A leucine beside an aspartate, on a strand of the target, marked a site where hydrophobic surface, charge and backbone hydrogen-bonding groups lay close together. The target was a putative quinol monooxygenase from Streptosporangiales, and the binder was a nanobody. All structures and binding changes described here were computed, and none was observed experimentally.

Target sequence: MLIVIGTGRPLPERREEFLRAAQAMAEATRGDAGCLSYGFLGSIDDDTVVSLEVWTDRAALDAHLEHPHTRDFLSHAARLTDGTSDLAVYDAHRTDHPAQSADAG

Starting nanobody: QVQLVESGGGLVQAGGSLRLSCAASGSISDFNILGWYRQAPGKQRELVAAIILDRVIIYADSVKGRFTLSRDNAKNTVYLQMNSLKPEDTAVYYCNVSRGRRYWGQGTQVTVSS

Modelled complex:
């Protein structure tokens, strides 16, 4: 299971446009094979927007990255943010379910 | 700690070509985002091109079809091939890589004369 955390800081005058694009991206991505969760969150402390993504495996994430809606969103978001965007990818297991490791295969 | 050294900038006539290079002091295969940004005088810094998660290459609309982003992992180098250059491409170009933390080069000037 992979967790992907993205951060982006929309330009102040483009924030509403970014949020609409992010909402459309999230709706499209939830239909992608192997997407367990996908959403955008606003930071309480500043104007940072965070994506939180959960994927079954790397193959699912890679296929998602090759989708046209993903490519279009990444290009669009780059124009709407201040160039400080980042992504982090984590290998993850849920530790609160002892049988979960049997399902990770 | 990663150091980035840009090269290949200069003065070129409109319609000409330049190739920018960004040599990294460490392996570039470990970075989640590799790219180039530019900033013209009095303007905000904007994305030019980026490789994301070693899978997707994105370009600014203004450079699509003219610029090509590539990498050479063996040389730890990111390249930007700039063809059909226009005066509006005049800017300082910055290499940027990211892995939980962003690293920036010092910038290289590109000037396109008409």

Numbering runs sequentially along each chain, without an antibody scheme. The nanobody's CDR1 and CDR3 loops met the target stretch from Thr84 to Leu87, while CDR2 lay against helical residues between Asp62 and Leu74. Each design edited the running best, initially the starting nanobody, and was compared with it.

## Design 1

Two CDR2 edits were combined, Leu53 to Arg and Arg55 to Ser. Leu53 had rested on target Leu65 and Leu87, and Arg55 had formed salt bridges with target Asp62 and Glu66. Predicted binding was much weaker, with no reliable bound structure. Placing a charge between leucines and removing the salt bridges could each have contributed.

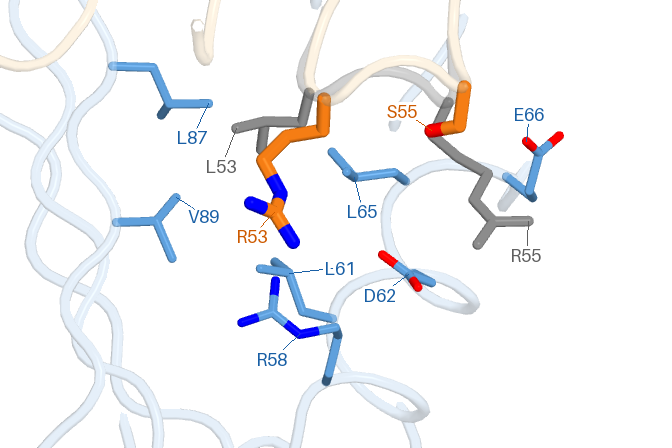
Leu53 to Arg and Arg55 to Ser near target Asp62, Leu65, Glu66 and Leu87, with old side chains gray, new ones orange and target residues blue. Here and below, any dashes link polar atoms that lie close in one sampled model; the text goes by what most predictions agree on, which may be fewer bonds.

## Design 2

The edit Leu53 to Ile altered only the shape of the side chain touching target Leu65 and Leu87. The modelled interface deteriorated sharply, and the binder's placement became uncertain. Isoleucine is equally hydrophobic but branches nearer the backbone, so the fit here probably depended on shape as well as chemistry.

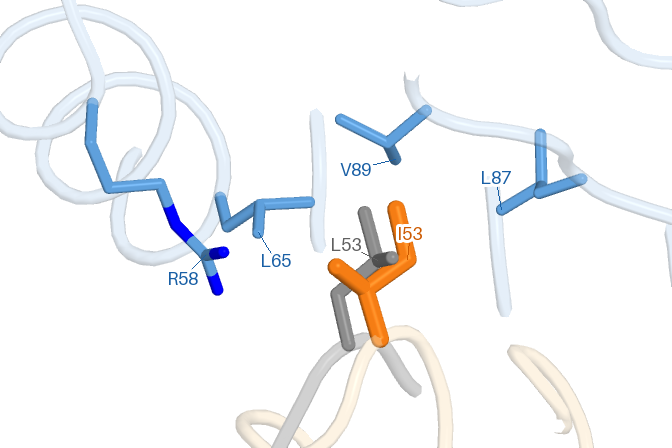
Leu53 to Ile near target Leu65 and Leu87.

## Design 3

In CDR1, Asn32 to Leu replaced a residue that lay against target Leu87 and hydrogen-bonded to its backbone. The edit was computed to be unfavorable and gave no dependable pose. A nonpolar side chain may have been poorly suited to the strand's polar backbone.

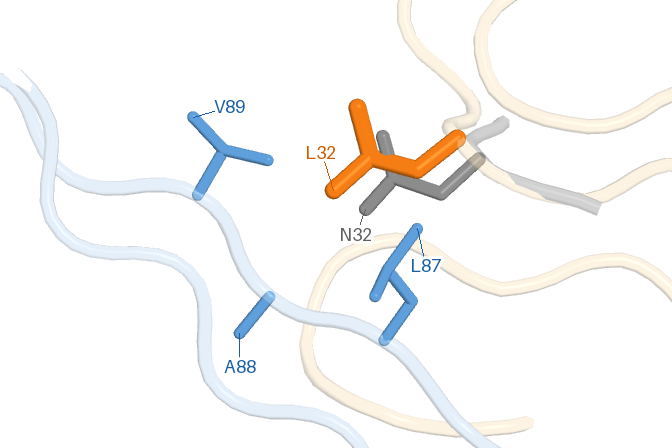
Asn32 to Leu near target Leu87, Ala88 and Val89.

## Design 4

Arg55 to Met was paired with Tyr59 to Asp in CDR2. The arginine had engaged target Asp62, Leu65 and Glu66, whereas the tyrosine had made no steady contact. Predicted affinity decreased, and the arrangement of the complex was unclear. Losing a positive charge beside acidic residues was a plausible cause, though the second edit could also have mattered.

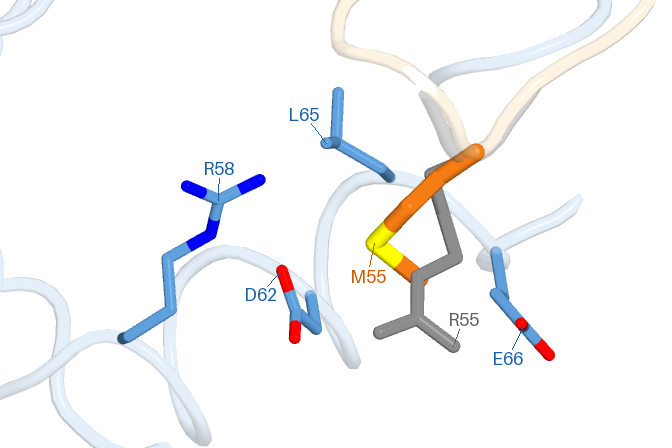
Arg55 to Met near target Asp62, Leu65 and Glu66.

## Design 5

In CDR3, Ser98 to Phe exchanged a hydroxyl that hydrogen-bonded to target Asp86 for an aromatic ring. Predicted binding became far weaker, without a trustworthy pose. The ring could not replace the hydrogen bond and was probably too bulky for the space.

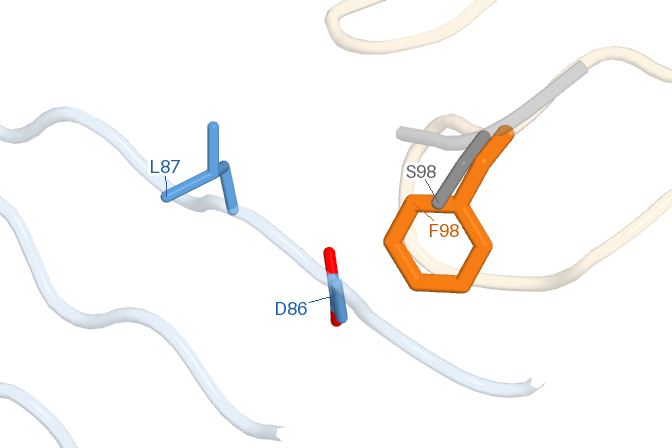
Ser98 to Phe near target Asp86 and Leu87.

## Design 6

This design combined Ile33 to Thr in CDR1 with Ile52 to Lys in CDR2. Ile33 had contacted target Asp86 and Leu87, and Ile52 had contacted target Leu74. The pair was computed to be strongly unfavorable, leaving the binding geometry unresolved. Both edits put polar groups against leucines, and either could have spoiled the packing.

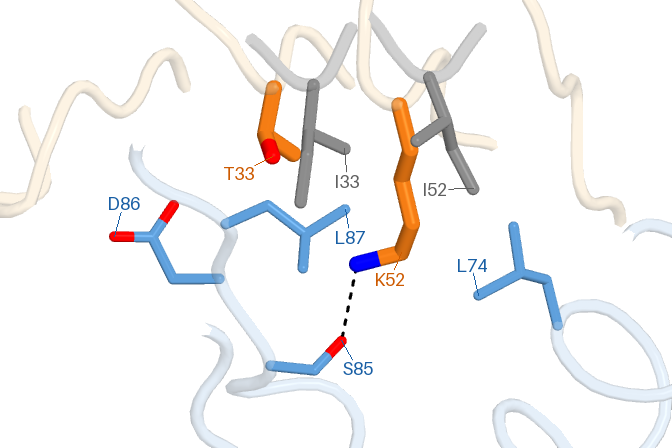
Ile33 to Thr and Ile52 to Lys near target Leu74, Asp86 and Leu87.

## Design 7

Asn32 to Asp changed the hydrogen-bond partner of target Leu87, while Ile57 to Leu changed a CDR2 residue without steady contacts. Predicted binding was about the same, and neither edit was kept. Asp32 only grazed target Leu87, Ala88 and Val89, and Leu57 brushed target Arg71. A small polar residue at position 32 thus seemed tolerable even without the original hydrogen bond.

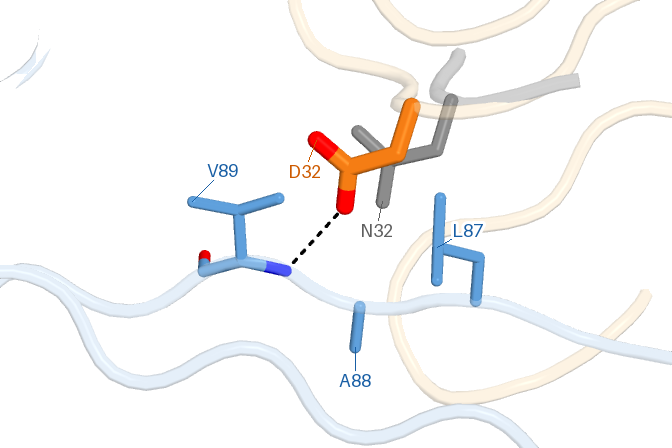
Asn32 to Asp near target Leu87, Ala88 and Val89.

## Design 8

Ile57 to Trp enlarged a residue with no regular target partner, and Ser98 to Lys replaced the serine bonded to target Asp86. The modelled interface deteriorated, and no pose was convincing. Although lysine complements aspartate in charge, it may have been too long for this position. The tryptophan's share could not be separated.

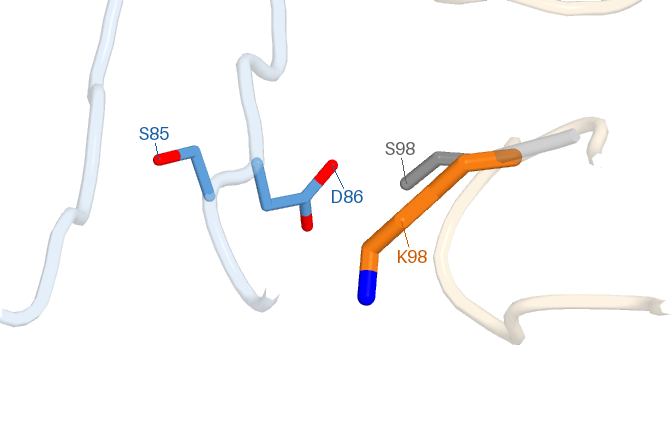
Ser98 to Lys near target Ser85 and Asp86.

## Design 9

Asn32 to Val was combined with Gly100 to Lys in CDR3. Asn32 had bonded to the backbone of target Leu87, and Gly100 had lightly touched target Asp86 and Leu87. Predicted affinity decreased steeply, with no well-defined complex. Valine removed a polar group, while lysine may have crowded the strand or strained a loop conformation that glycine allowed.

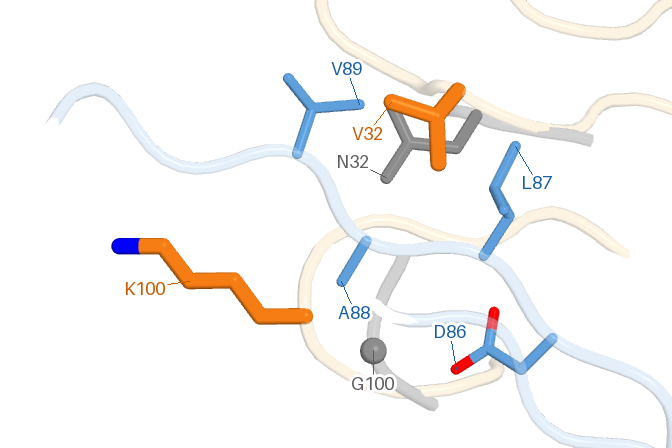
Asn32 to Val and Gly100 to Lys near target Asp86 and Leu87.

## Design 10

Arg101 to Gln neutralized a CDR3 residue that had made only glancing contact with target Asp86. Predicted affinity was essentially unchanged, so the starting nanobody remained the running best. Gln101 hydrogen-bonded to Asp86 through its own backbone, and the arginine's charge appeared to have contributed little.

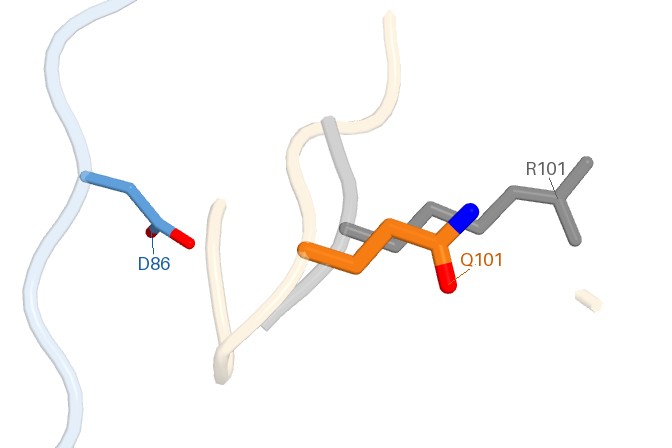
Arg101 to Gln near target Asp86.

## Design 11

Asp30 to Gly in CDR1 accompanied Arg102 to Pro in CDR3. Asp30 had lacked steady contacts, while Arg102 had lain against target Thr84 and hydrogen-bonded to its backbone. The modelled interface improved, and this design became the running best.

Pro102 rested on target Asp86, and Gly30 still had no steady partner. Binder Ile33, Gln44 and Trp104 gained contacts with target Ser85, Leu11 and Thr84, respectively. Proline may have stiffened CDR3 in a useful shape, but the glycine could also have helped the binder settle.

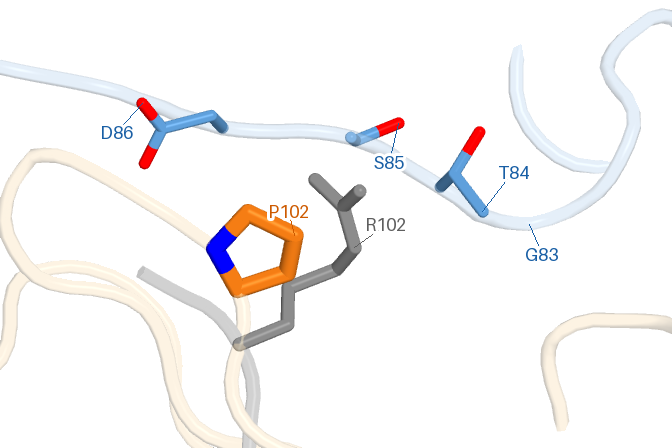
Arg102 to Pro near target Thr84, Ser85 and Asp86.

## Design 12

Ile33 to His replaced a side chain that now spanned target Ser85, Asp86 and Leu87. Predicted binding was weaker. His33 made no steady contact, and the packing of binder Asn32 on target Leu87 and binder Trp104 on target Thr84 was also lost. The flat, polar ring apparently could not seat against the strand as isoleucine had.

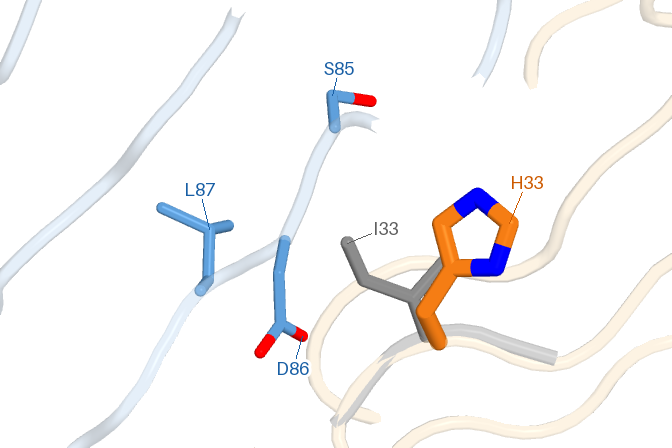
Ile33 to His near target Ser85, Asp86 and Leu87.

## Design 13

Within CDR2, Ile52 to Tyr was paired with Val56 to Ala. Ile52 had touched target Leu74, and Val56 had touched target Leu65 and Arg71. Predicted affinity increased, and both edits were carried forward.

Tyr52 kept the Leu74 contact, while Ala56 only skimmed the helical surface. Binder Ile58 gained contacts with target Arg71 and Ser75, although binder Trp104 left target Thr84. A larger residue at 52 and a smaller one at 56 may together have seated the loop better.

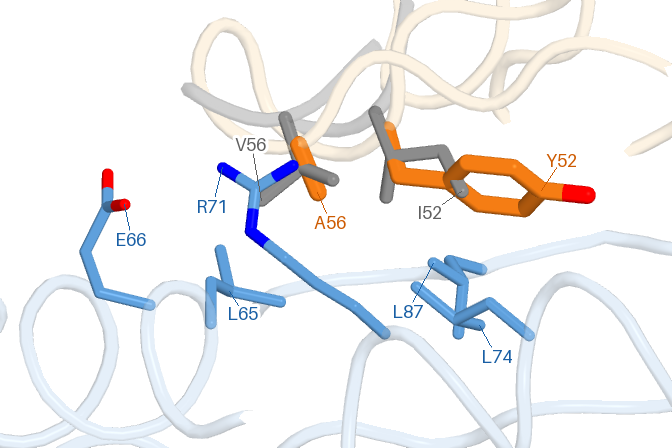
Ile52 to Tyr and Val56 to Ala near target Leu65, Arg71 and Leu74.

## Design 14

Arg55 to Lys preserved the charge of a residue that, in the running best, lay against target Asp62 and Leu65 without its earlier salt bridges. The edit was computed to be favorable and joined the running best. Lys55 kept both contacts, and the backbone of binder Ile57 gained a hydrogen bond to target Arg71. The slimmer side chain may have let CDR2 adjust while retaining a positive charge near the acidic helix.

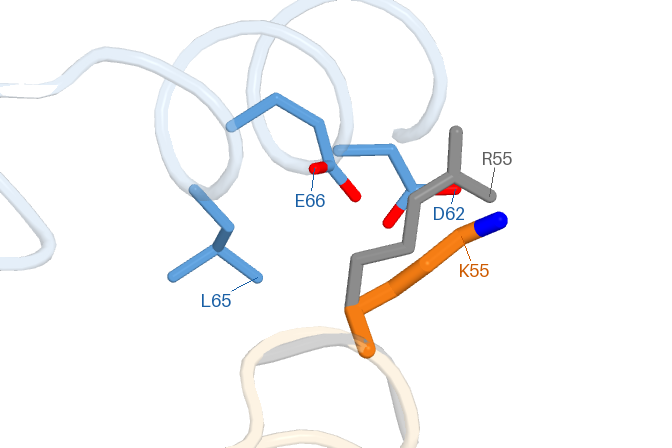
Arg55 to Lys near target Asp62, Leu65 and Glu66.

## Design 15

Asn32 to Ala and Tyr52 to Asp replaced the residues bonded to target Leu87 and resting on target Leu74, respectively. The modelled interface deteriorated severely, and the binder could not be placed with confidence. Alanine offered no side-chain hydrogen bond, and aspartate brought charge to a hydrophobic contact, so both parts of the site may have suffered.

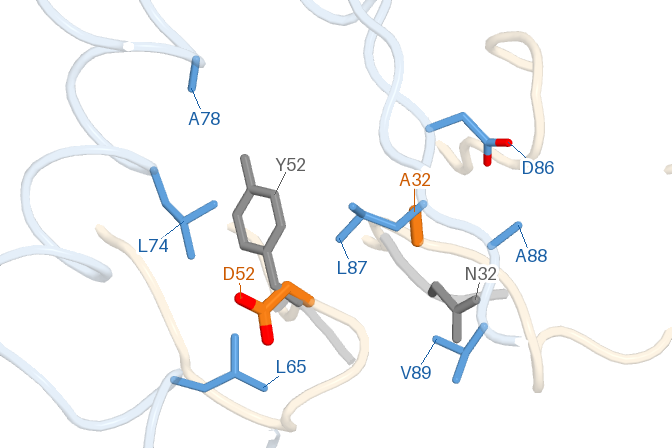
Asn32 to Ala and Tyr52 to Asp near target Leu74 and Leu87, with the variant laid onto the earlier design's pose.

## Design 16

Ala56 to Tyr was combined with Asn96 to Ser in CDR3. Ala56 had made slight contact with target Leu65, Arg71 and Leu74, as Asn96 had with target Gly83. Predicted binding was much weaker.

Tyr56 lay against target Leu65 and Glu66, and Ser96 had no steady partner. Binder Tyr37 and Arg45 lost their packing and salt bridge, respectively, with target Asp82, and the backbone of binder Leu53 lost a hydrogen bond to target Arg58. The large ring may have displaced the binder, though the serine's role remained unknown.

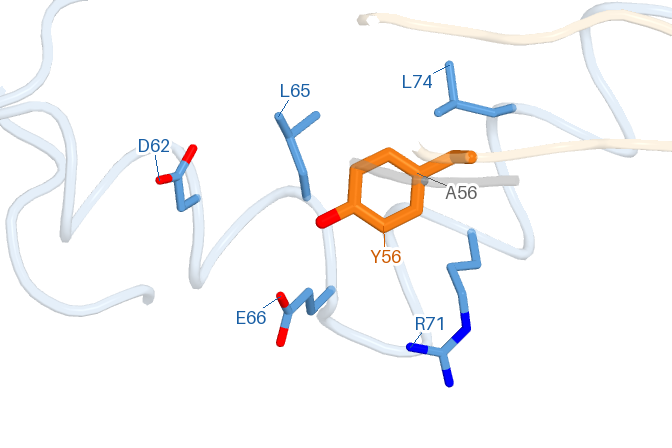
Ala56 to Tyr near target Leu65, Glu66 and Arg71.

## Design 17

Tyr52 to Ile restored the original residue facing target Leu74, and Lys55 to Ile removed the charge beside target Asp62 and Leu65. Predicted affinity decreased greatly. Ile52 still touched Leu74, while Ile55 contacted target Asp62, Leu65 and Glu66 and bonded through its backbone to target Arg71. Binder Tyr37 and Arg45, however, lost target Asp82. The missing charge or ring may have shifted the binder, but the local contacts did not explain so large a loss.

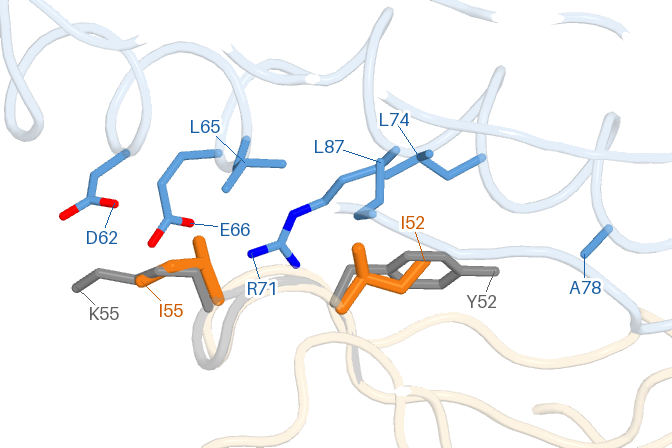
Tyr52 to Ile and Lys55 to Ile near target Asp62, Leu65, Glu66 and Leu74.

## Design 18

Ile33 to Val shortened the residue spanning target Ser85 to Leu87. With it, Leu53 to Asp replaced a residue that contacted target Leu61, Leu65 and Leu87 and bonded through its backbone to target Arg58. The combination was computed to be highly unfavorable.

Val33 no longer reached Ser85. Asp53 formed a salt bridge with target Arg58, but sat near the like charge of target Asp62 and kept only Leu65 of the three leucines. The binder's contacts with target Asp82 and its Ile57 bond to target Arg71 also disappeared. Lost packing and repulsion probably outweighed the new salt bridge.

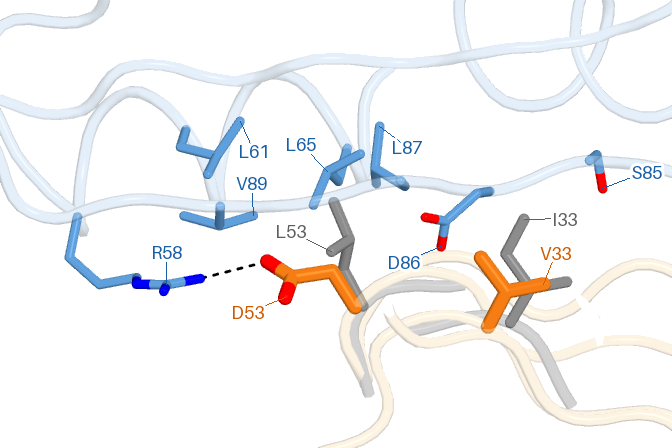
Ile33 to Val and Leu53 to Asp near target Arg58, Leu61, Leu65 and Leu87.

## The final design and the site

Design 14 was the overall best, carrying Asp30 to Gly, Ile52 to Tyr, Arg55 to Lys, Val56 to Ala and Arg102 to Pro. Its modelled interface was confident, and its predicted binding was far stronger than that of the starting nanobody.

Final nanobody: QVQLVESGGGLVQAGGSLRLSCAASGSISGFNILGWYRQAPGKQRELVAAIYLDKAIIYADSVKGRFTLSRDNAKNTVYLQMNSLKPEDTAVYYCNVSRGRPYWGQGTQVTVSS

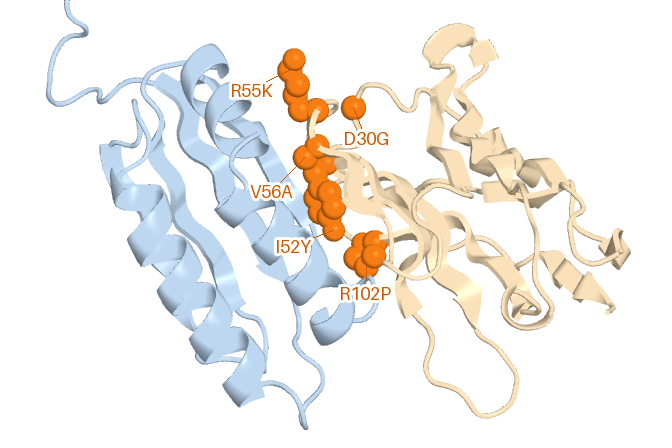
The whole final complex, with the target pale blue, the binder pale orange and side chains that differ from the start as orange spheres.

Against the target's helices, the predictions favored leucine at binder position 53, meeting Leu61, Leu65 and Leu87, and a positive residue at 55, preferably lysine, beside Asp62. They also favored tyrosine at 52, on target Leu74, together with alanine at 56.

Along the target's strand, they favored a small polar residue at 32, isoleucine at 33 and serine at 98, where it bonded to Asp86. Proline at 102 was favored in combination with glycine at 30. Framework Tyr37 and Arg45 completed the modelled interface at target Asp82.

The predictions argued against isoleucine at 53, leucine at 32, histidine at 33 and a large side chain at 98. Less directly, paired edits warned against charge at 52 or 53, a neutral residue at 55 and bulk at 56 or 100.